User: The surface this antibody Fv covers on HicA, a toxin from Dehalococcoides, spans strands, a loop and a helix.

Target: MSIEKLINQIKANPNKVTEADCDKLLIASGYELRRSAGSHKVYHKANSMPITIISPKSSKYVRPEYVERMTKMLKLGE

Starting Fv: VH: QVKLVESGGGVVQPGRSLRLSCEASGFTFSDYIMHWVRQAPGKGLEWVAVIEEDARYTYYADSVKGRFTISRDNSKNTVFMQMDSLRAEDTAVYYCHRSLPDDPRIFDYWGQGTLVTVSS VL: DIQMTQSPSTLSASVGDRVTITCRASQSISSFLAWYQQKAGKAPKLLIYKASTLQSGVPSRFSGSGSETDFTLTISSLQPDDVATYYCQQTFDGPPTFGQGTKVEIK

Modelled complex:
């Protein structure tokens, strides 16, 4: 799946976004996964604030508020 | 017991440099993202800089970019800030702090601060 | 940058009073807001994060509420130990930004 299609899918349904979807998009945006502990993954990029992705243990989907924050920080409304 | 102790503040003239240090204890320092935040006398809080656990990534507020350099030495449990080309508006108490494990932007422990005064 | 506006700037109340401090964001920050307490001559202390989650060791008389742009810190029964300046902080986007502070005093 192309990054453009992934972005459109995330915007269309932020309630069904997986950690793998976030990882793929963050890596494509120049971020590197620097910490993974339990339900928390922390990504870094030069000259940018780090981004945290959190998933509940009972779901493969990232909580929508973290998707919203990631989307805003990556400026994907452009 | 988590403890952060800042040092290196003082009175300097504009254009001069200072180096701040922050010694950490009571936690595994190399596991934590570290920040500097400052507070001008009688004013609110302003975030200054962040450094990643292994020092691979840094980020700065626009007000200090190009003049301040954050660094760390994990073998000494210490975070540093080199402050060059100091200006009067840099006068503040400087706090180092670590972030919550859950969110690198929420500051759960702060040092006592070190005062930097830039005046002629 | 997201601007954070607190009100009031100063608040005087009696011991036992219910105290309410508000914080408004210039745009929606979902629930990504933290509250700090700073006593005179000391560093700030985290009280609440993610709008309503109480930090460990913080007295239960403190509570937080709100979402999107409007947030509230409440002290249900003001104690002398609560004399401090209180700051909100957005943790949503860009560099972290803080409100200008609310100073709480005892009459």
């Amino acid at each position: 799946m192309s990054i453009e299609k992934l972005i459109n899918q995330i915007k269309a349904n932020p309630n069904k976004v997986t950690e793998a979807d976030c990882d793929k998009l963050l890596i494509a945006s120049g971020y590197e996964l620097r910490r993974s502990a339990g339900s928390h993954k922390v990504y870094h990029k030069a000259n940018s604030m780090p981004i945290t992705i959190i998933s509940p243990k009972s779901s493969k989907y990232v909580r929508p508020e973290y998707v919203e924050r990631m989307t805003k920080m990556l400026k994907l409304g452009e | 017991q988590v403890k952060l102790v800042e040092s290196g503040g003082g009175v300097v003239q504009p254009g001069r440099s200072l180096r701040l240090s922050c010694e950490a204890s009571g936690f595994t320092f190399s596991d934590y993202i570290m920040h500097w935040v400052r507070q001008a006398p009688g004013k609110g809080l302003e975030w200054v800089a962040v450094i990643e656990e292994d020092a691979r990534y840094t980020y700065y507020a626009d007000s200090v970019k190009g003049r301040f350099t954050i660094s760390r030495d994990n073998s000494k449990n210490t975070v540093f800030m080199q402050m060059d080309s100091l200006r009067a508006e840099d006068t503040a108490v400087y706090y180092c702090h670590r972030s919550l494990p859950d969110d690198p932007r929420i500051f759960d422990y702060w040092g006592q601060g070190t005062l930097v005064t830039v005046s002629s | 940058d997201i601007q954070m506006t607190q009100s009031p700037s100063t608040l005087s109340a009696s011991v036992g009073d219910r105290v309410t401090i508000t914080c408004r964001a210039s745009q929606s920050i979902s629930s990504f807001l933290a509250w700090y307490q700073q006593k005179a001559g000391k560093a700030p202390k985290l009280l609440i994060y993610k709008a309503s989650t109480l930090q460990s060791g913080v007295p239960s008389r403190f509570s937080g509420s709100g979402s999107e742009t409007d947030f509230t810190l409440t002290i249900s029964s003001l104690q002398p130990d609560d004399v401090a300046t209180y700051y909100c902080q957005q943790t949503f986007d860009g560099p972290p930004t803080f409100g200008q502070g609310t100073k709480v005093e005892i009459k």

How do they meet?

Expert: The heavy chain (HC) covers strand residues E32, R34 and H44 and the K45–P50 loop. The light chain (LC) mainly covers the helix around R69. Residues without a chain label are the target's, and numbering is sequential along each chain, not an antibody scheme. Every structure and outcome here is a computed prediction, untested by experiment.

User: HC E52 pairs with R34 and touches H44, HC L100 has no steady contact, and LC G94 grazes M49. Tell me plainly whether HC E52D/L100P with LC G94N helps or harms binding.

Expert: It helps, as predicted, and becomes the incumbent. HC D52 keeps the salt bridge, while LC N94 hydrogen-bonds to S48 and the M49 backbone. HC P100 stays out of contact, and HC D103 loses its bridge to R69. Better anchoring of the loop may explain the gain, though no mutation is isolated.

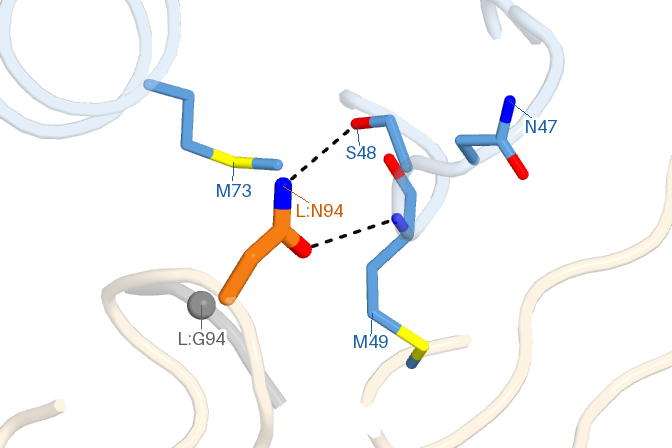
LC G94N near S48 and M49, with old side chains gray, new ones orange and target residues blue. Each close-up shows one of several predicted models, with close polar atoms joined by dashes; the text goes by what most predictions agree on, which may be fewer bonds.

User: LC S30 brushes E65 and E68, and LC D93 lies against K72. Would LC S30P/D93R mature affinity?

Expert: No, predicted affinity erodes sharply, with no reliable pose. Arginine may repel K72, or proline may distort its own loop.

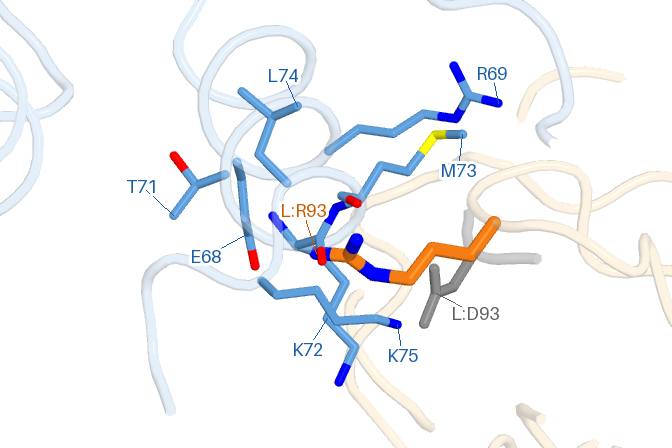
LC D93R near R69, K72 and K75, overlaid on the incumbent's pose.

User: HC Y57 hydrogen-bonds to E32 and contacts R34 and H44–A46. HC Y59 covers N47–M49, and HC P104 meets V42 and P50. Determine whether binding rises after HC Y57F/Y59L/P104G.

Expert: No, it falls steeply in the model. The pose shifts: HC F57 moves to N47–M49, HC L59 disengages, HC G104 only grazes M49, and HC D52 loses R34. The missing hydroxyl and smaller side chains probably loosen the fit.

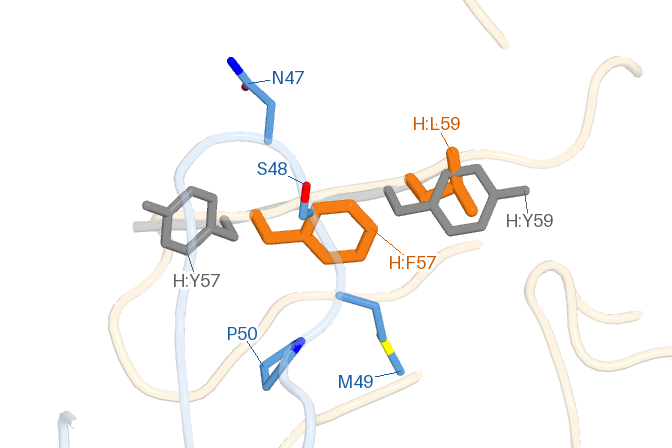
HC Y57F/Y59L near N47–P50, with the old binder overlaid on the new pose.

User: HC R56 pairs with E32 but lies against the like-charged R34. LC T91 hydrogen-bonds to R69 through its backbone. Does HC R56K with LC T91L help or harm?

Expert: It is predicted to help, and both mutations join the incumbent. HC K56 and LC L91 keep those contacts, and LC K50 gains a hydrogen bond to Y66. So little changes that the contacts don't really explain the gain.

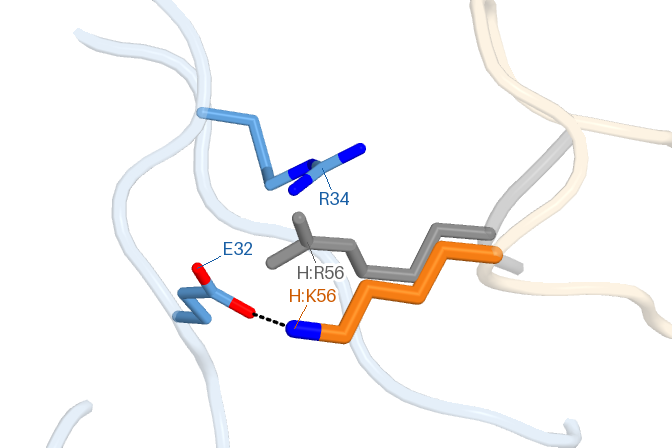
HC R56K beside E32 and R34.

User: HC K56 pairs with E32, HC D103 has no steady partner, and LC F32 rests on E65, Y66 and R69. Is HC K56F/D103S with LC F32Q affinity-maturing?

Expert: No, computed affinity drops heavily, and no dependable pose emerges. Removing both a salt bridge and an aromatic contact is a plausible cause.

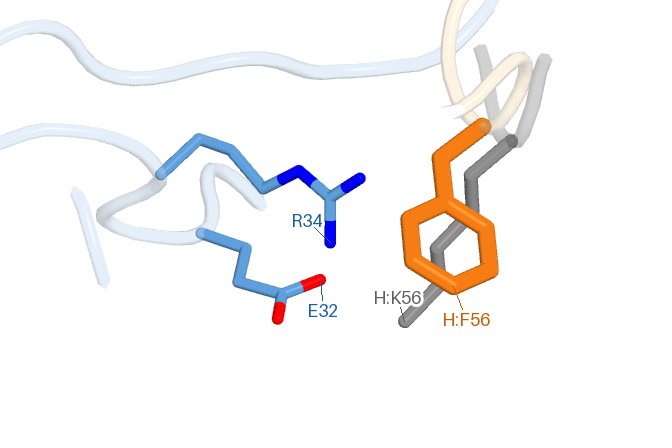
HC K56F near E32 and R34, overlaid on the incumbent's pose.

User: HC E53 just reaches H44, and HC D103 has no lasting contact. Does binding rise after HC E53Q/D103S?

Expert: No, it is predicted to fall a long way. HC Q53 brushes R35 and H44, HC S103 stays free, and LC F92 loses its backbone bond to R69. The contacts explain little, but removing two acids may weaken attraction to this arginine-rich face.

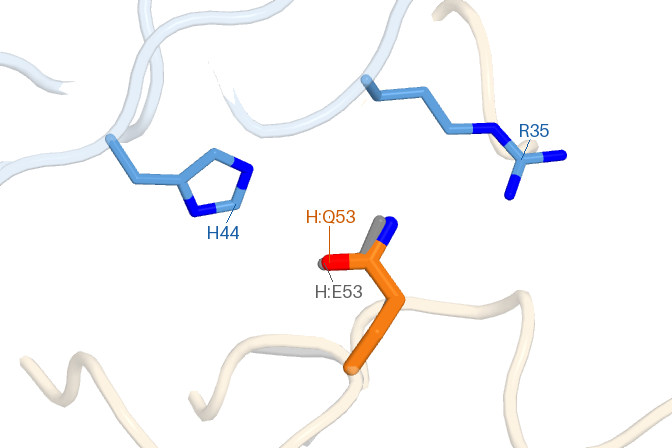
HC E53Q near R35 and H44.

User: HC P101 rests on R35, and LC D93 on K72. Is HC P101A with LC D93E a help or a harm?

Expert: A large predicted harm, leaving the pose uncertain. Alanine may relax a loop that proline stiffens, or glutamate may be too long despite keeping the charge.

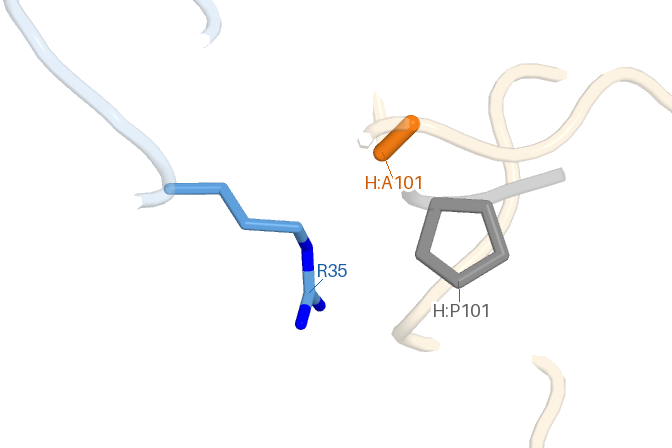
HC P101A near R35, overlaid on the incumbent's pose.

User: HC D102 touches H40, LC S30 skims E65 and E68, and LC F32 covers E65, Y66 and R69. Would HC D102E with LC S30A/F32L mature affinity?

Expert: No, modelled affinity erodes badly. HC E102 still touches H40 and LC A30 grazes E68, but LC L32 keeps only R69. Leucine probably covers too little of the helix.

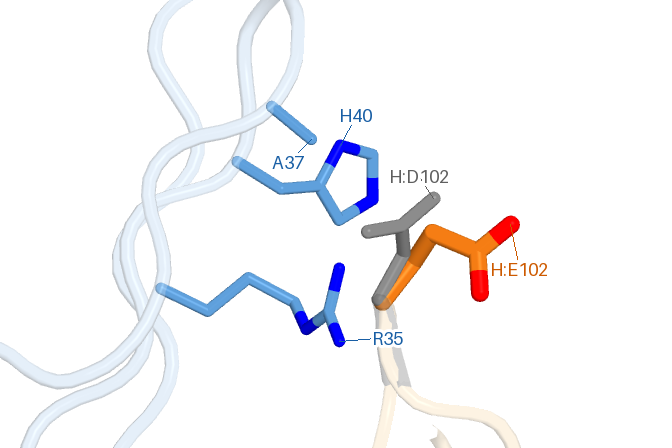
HC D102E near R35, A37 and H40.

User: HC Y59 lies along N47–M49, HC P101 on R35, and HC P104 on V42 and P50. Determine whether binding rises after HC Y59S/P101F/P104M.

Expert: No, predicted binding falls sharply and the binder shifts. HC S59 loses contact, HC F101 meets M49, HC M104 meets H40, and the HC D52 bridge to R34 breaks. The tyrosine and prolines may hold the binder in register.

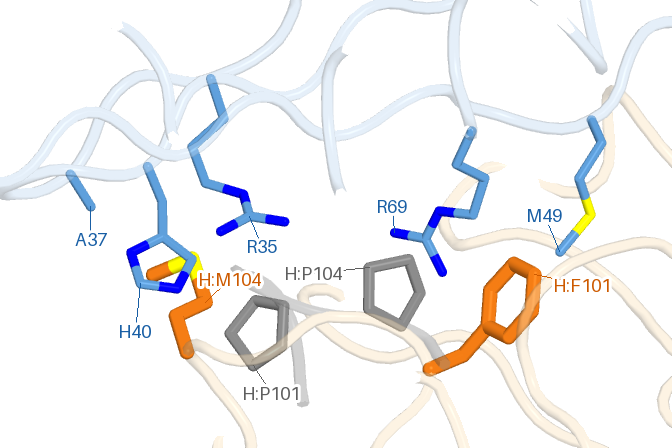
HC P101F/P104M near R35, H40 and M49, with the old binder overlaid on the new pose.

User: HC D52 and HC D54 both pair with R34, and HC Y59 covers N47–M49. Does HC D52W/D54E/Y59F help or harm?

Expert: It harms greatly in the prediction, which settles on no clear pose. Tryptophan removes a charge partner for R34 and may crowd the site.

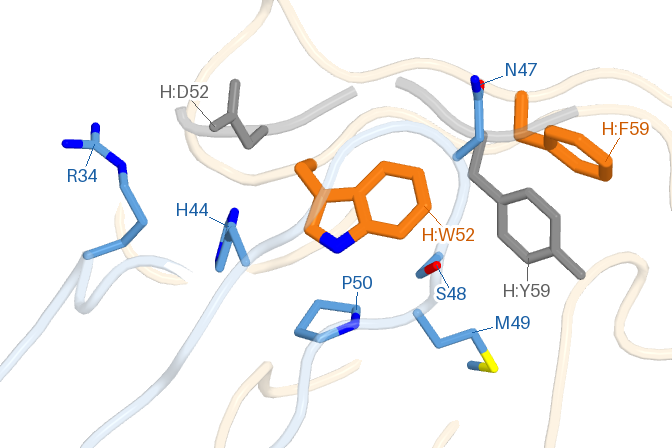
HC D52W/Y59F near R34, H44 and N47–P50.

User: HC Y59 contacts N47–M49, and HC P104 contacts V42 and P50. LC F92 lies on E68, R69 and K72, with a backbone bond to R69. Is HC Y59V/P104V with LC F92Y affinity-maturing?

Expert: No, expected affinity is far lower, without a trustworthy pose. Valine may replace the two HC rings poorly, though the added LC hydroxyl could also contribute.

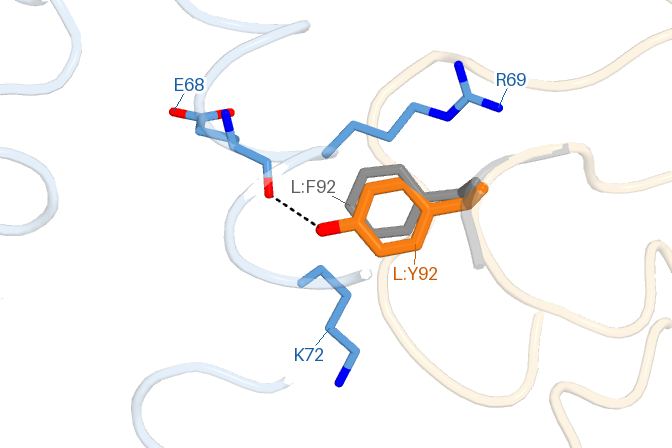
LC F92Y near E68, R69 and K72.

User: HC D54 bridges to R34, HC K56 bridges to E32, and LC S30 brushes E65 and E68. Does binding rise after HC D54W/K56M with LC S30R?

Expert: No, computed binding falls steeply, and the placement is unresolved. Losing two salt bridges likely outweighs anything arginine offers the helix's glutamates.

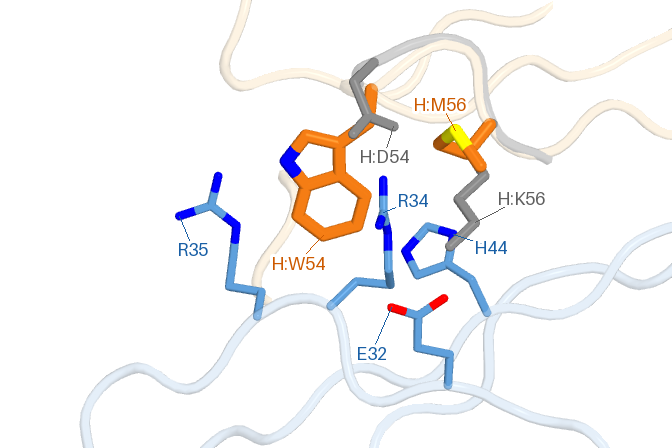
HC D54W/K56M near E32 and R34, overlaid on the incumbent's pose.

User: HC D52 pairs with R34, and HC Y59 rests on N47–M49. Tell me plainly whether HC D52S/Y59T helps or harms.

Expert: It harms substantially, by prediction. HC T59 keeps the loop contacts and adds a hydrogen bond to the N47 backbone, but HC S52 merely grazes H44. The LC also loses hydrogen bonds to S48 and R69. The missing salt bridge is a likely contributor.

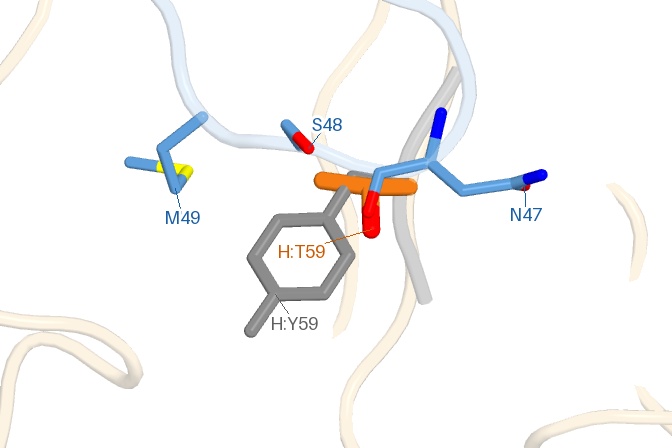
HC Y59T beside N47, S48 and M49.

User: HC K56 pairs with E32, HC T58 bonds backbone to backbone with N47, and LC N94 hydrogen-bonds to S48 and M49. Would HC K56A/T58W with LC N94Y mature affinity?

Expert: No, predicted affinity erodes severely, with no convincing pose. Alanine cannot pair with E32, and two bulky rings may crowd the target's loop.

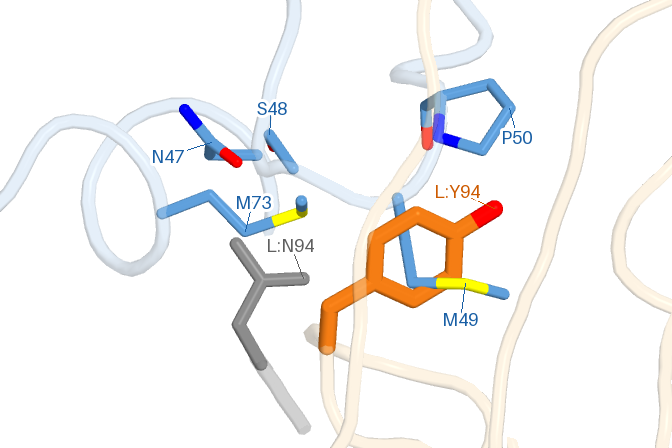
LC N94Y near N47–P50 and M73, overlaid on the incumbent's pose.

User: HC E53 grazes H44, and LC D93 touches K72. Determine whether binding rises after HC E53Q with LC D93E.

Expert: No, modelled binding falls far, and the pose is undetermined. Each mutation also appears in an earlier losing design, so either could be responsible.

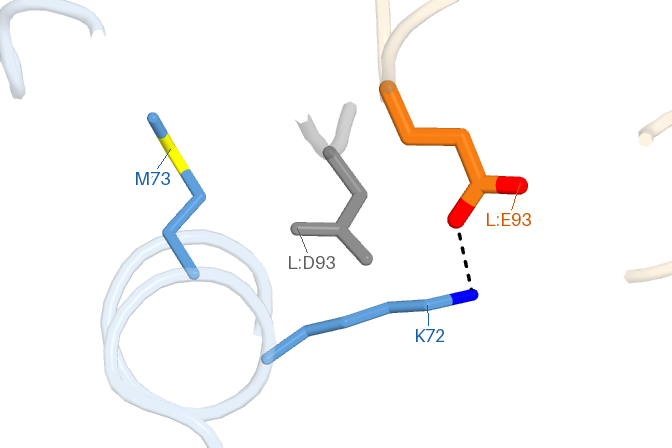
LC D93E near K72 and M73.

User: HC I33 rests on H44, which HC E53 grazes. HC R105 hydrogen-bonds to Y66 and lies against both it and the like-charged R69. Does HC I33L/E53D/R105L help or harm?

Expert: It helps in the prediction, and all three are kept. HC L33 reaches P50 as well as H44, HC D53 bridges to R34, and HC L105 sits against R69. HC D102 trades H40 for a bridge to R35. Better charge matching plausibly explains the shared gain.

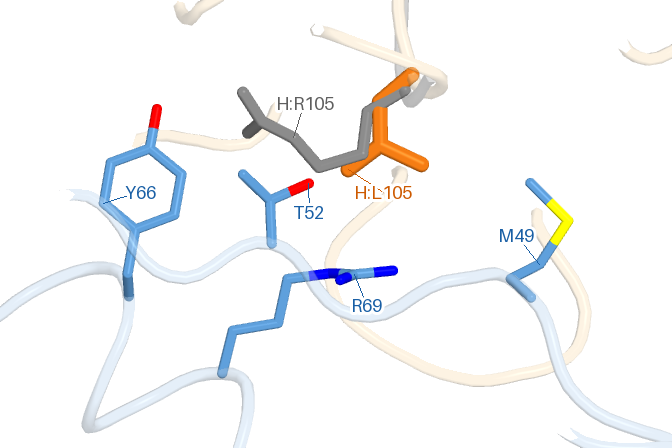
HC R105L near M49, T52, Y66 and R69.

User: Which design is best overall?

Expert: That one, predicted to bind far better than the start, with a confident interface. It carries HC I33L/E52D/E53D/R56K/L100P/R105L and LC T91L/G94N.

Final Fv: VH: QVKLVESGGGVVQPGRSLRLSCEASGFTFSDYLMHWVRQAPGKGLEWVAVIDDDAKYTYYADSVKGRFTISRDNSKNTVFMQMDSLRAEDTAVYYCHRSPPDDPLIFDYWGQGTLVTVSS VL: DIQMTQSPSTLSASVGDRVTITCRASQSISSFLAWYQQKAGKAPKLLIYKASTLQSGVPSRFSGSGSETDFTLTISSLQPDDVATYYCQQLFDNPPTFGQGTKVEIK

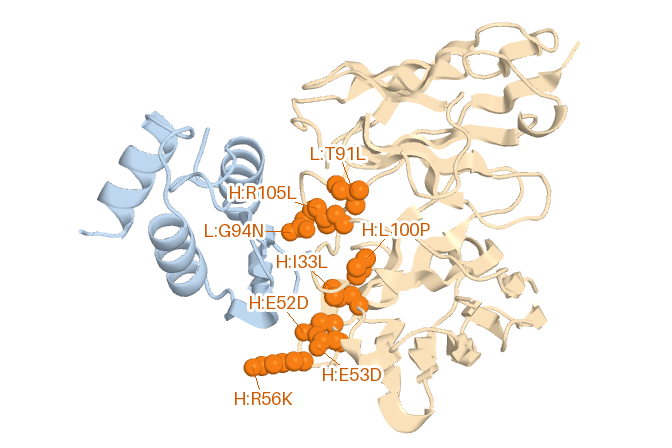
The final complex, with the target pale blue, the binder pale orange and side chains differing from the start as orange spheres.

User: What does this target want from a binder?

Expert: The predictions favor short acids facing its arginines: HC D52, D53 and D54 around R34, and HC D102 at R35. E32 suits a positive partner, HC K56, plus a hydrogen bond from HC Y57.

Along H44–P50, they favor packing from HC L33, Y57, Y59 and P104, with hydrogen bonds from LC N94 and the HC T58 backbone. On the helix, they favor aromatic LC F32 and F92, uncharged HC L105 against R69, and LC D93 beside K72.

They disfavor removing those charge partners, shrinking the aromatics, replacing HC P101 or P104, and adding bulk near R34 or the loop. Because the mutations come in groups, these preferences are inferences from combinations.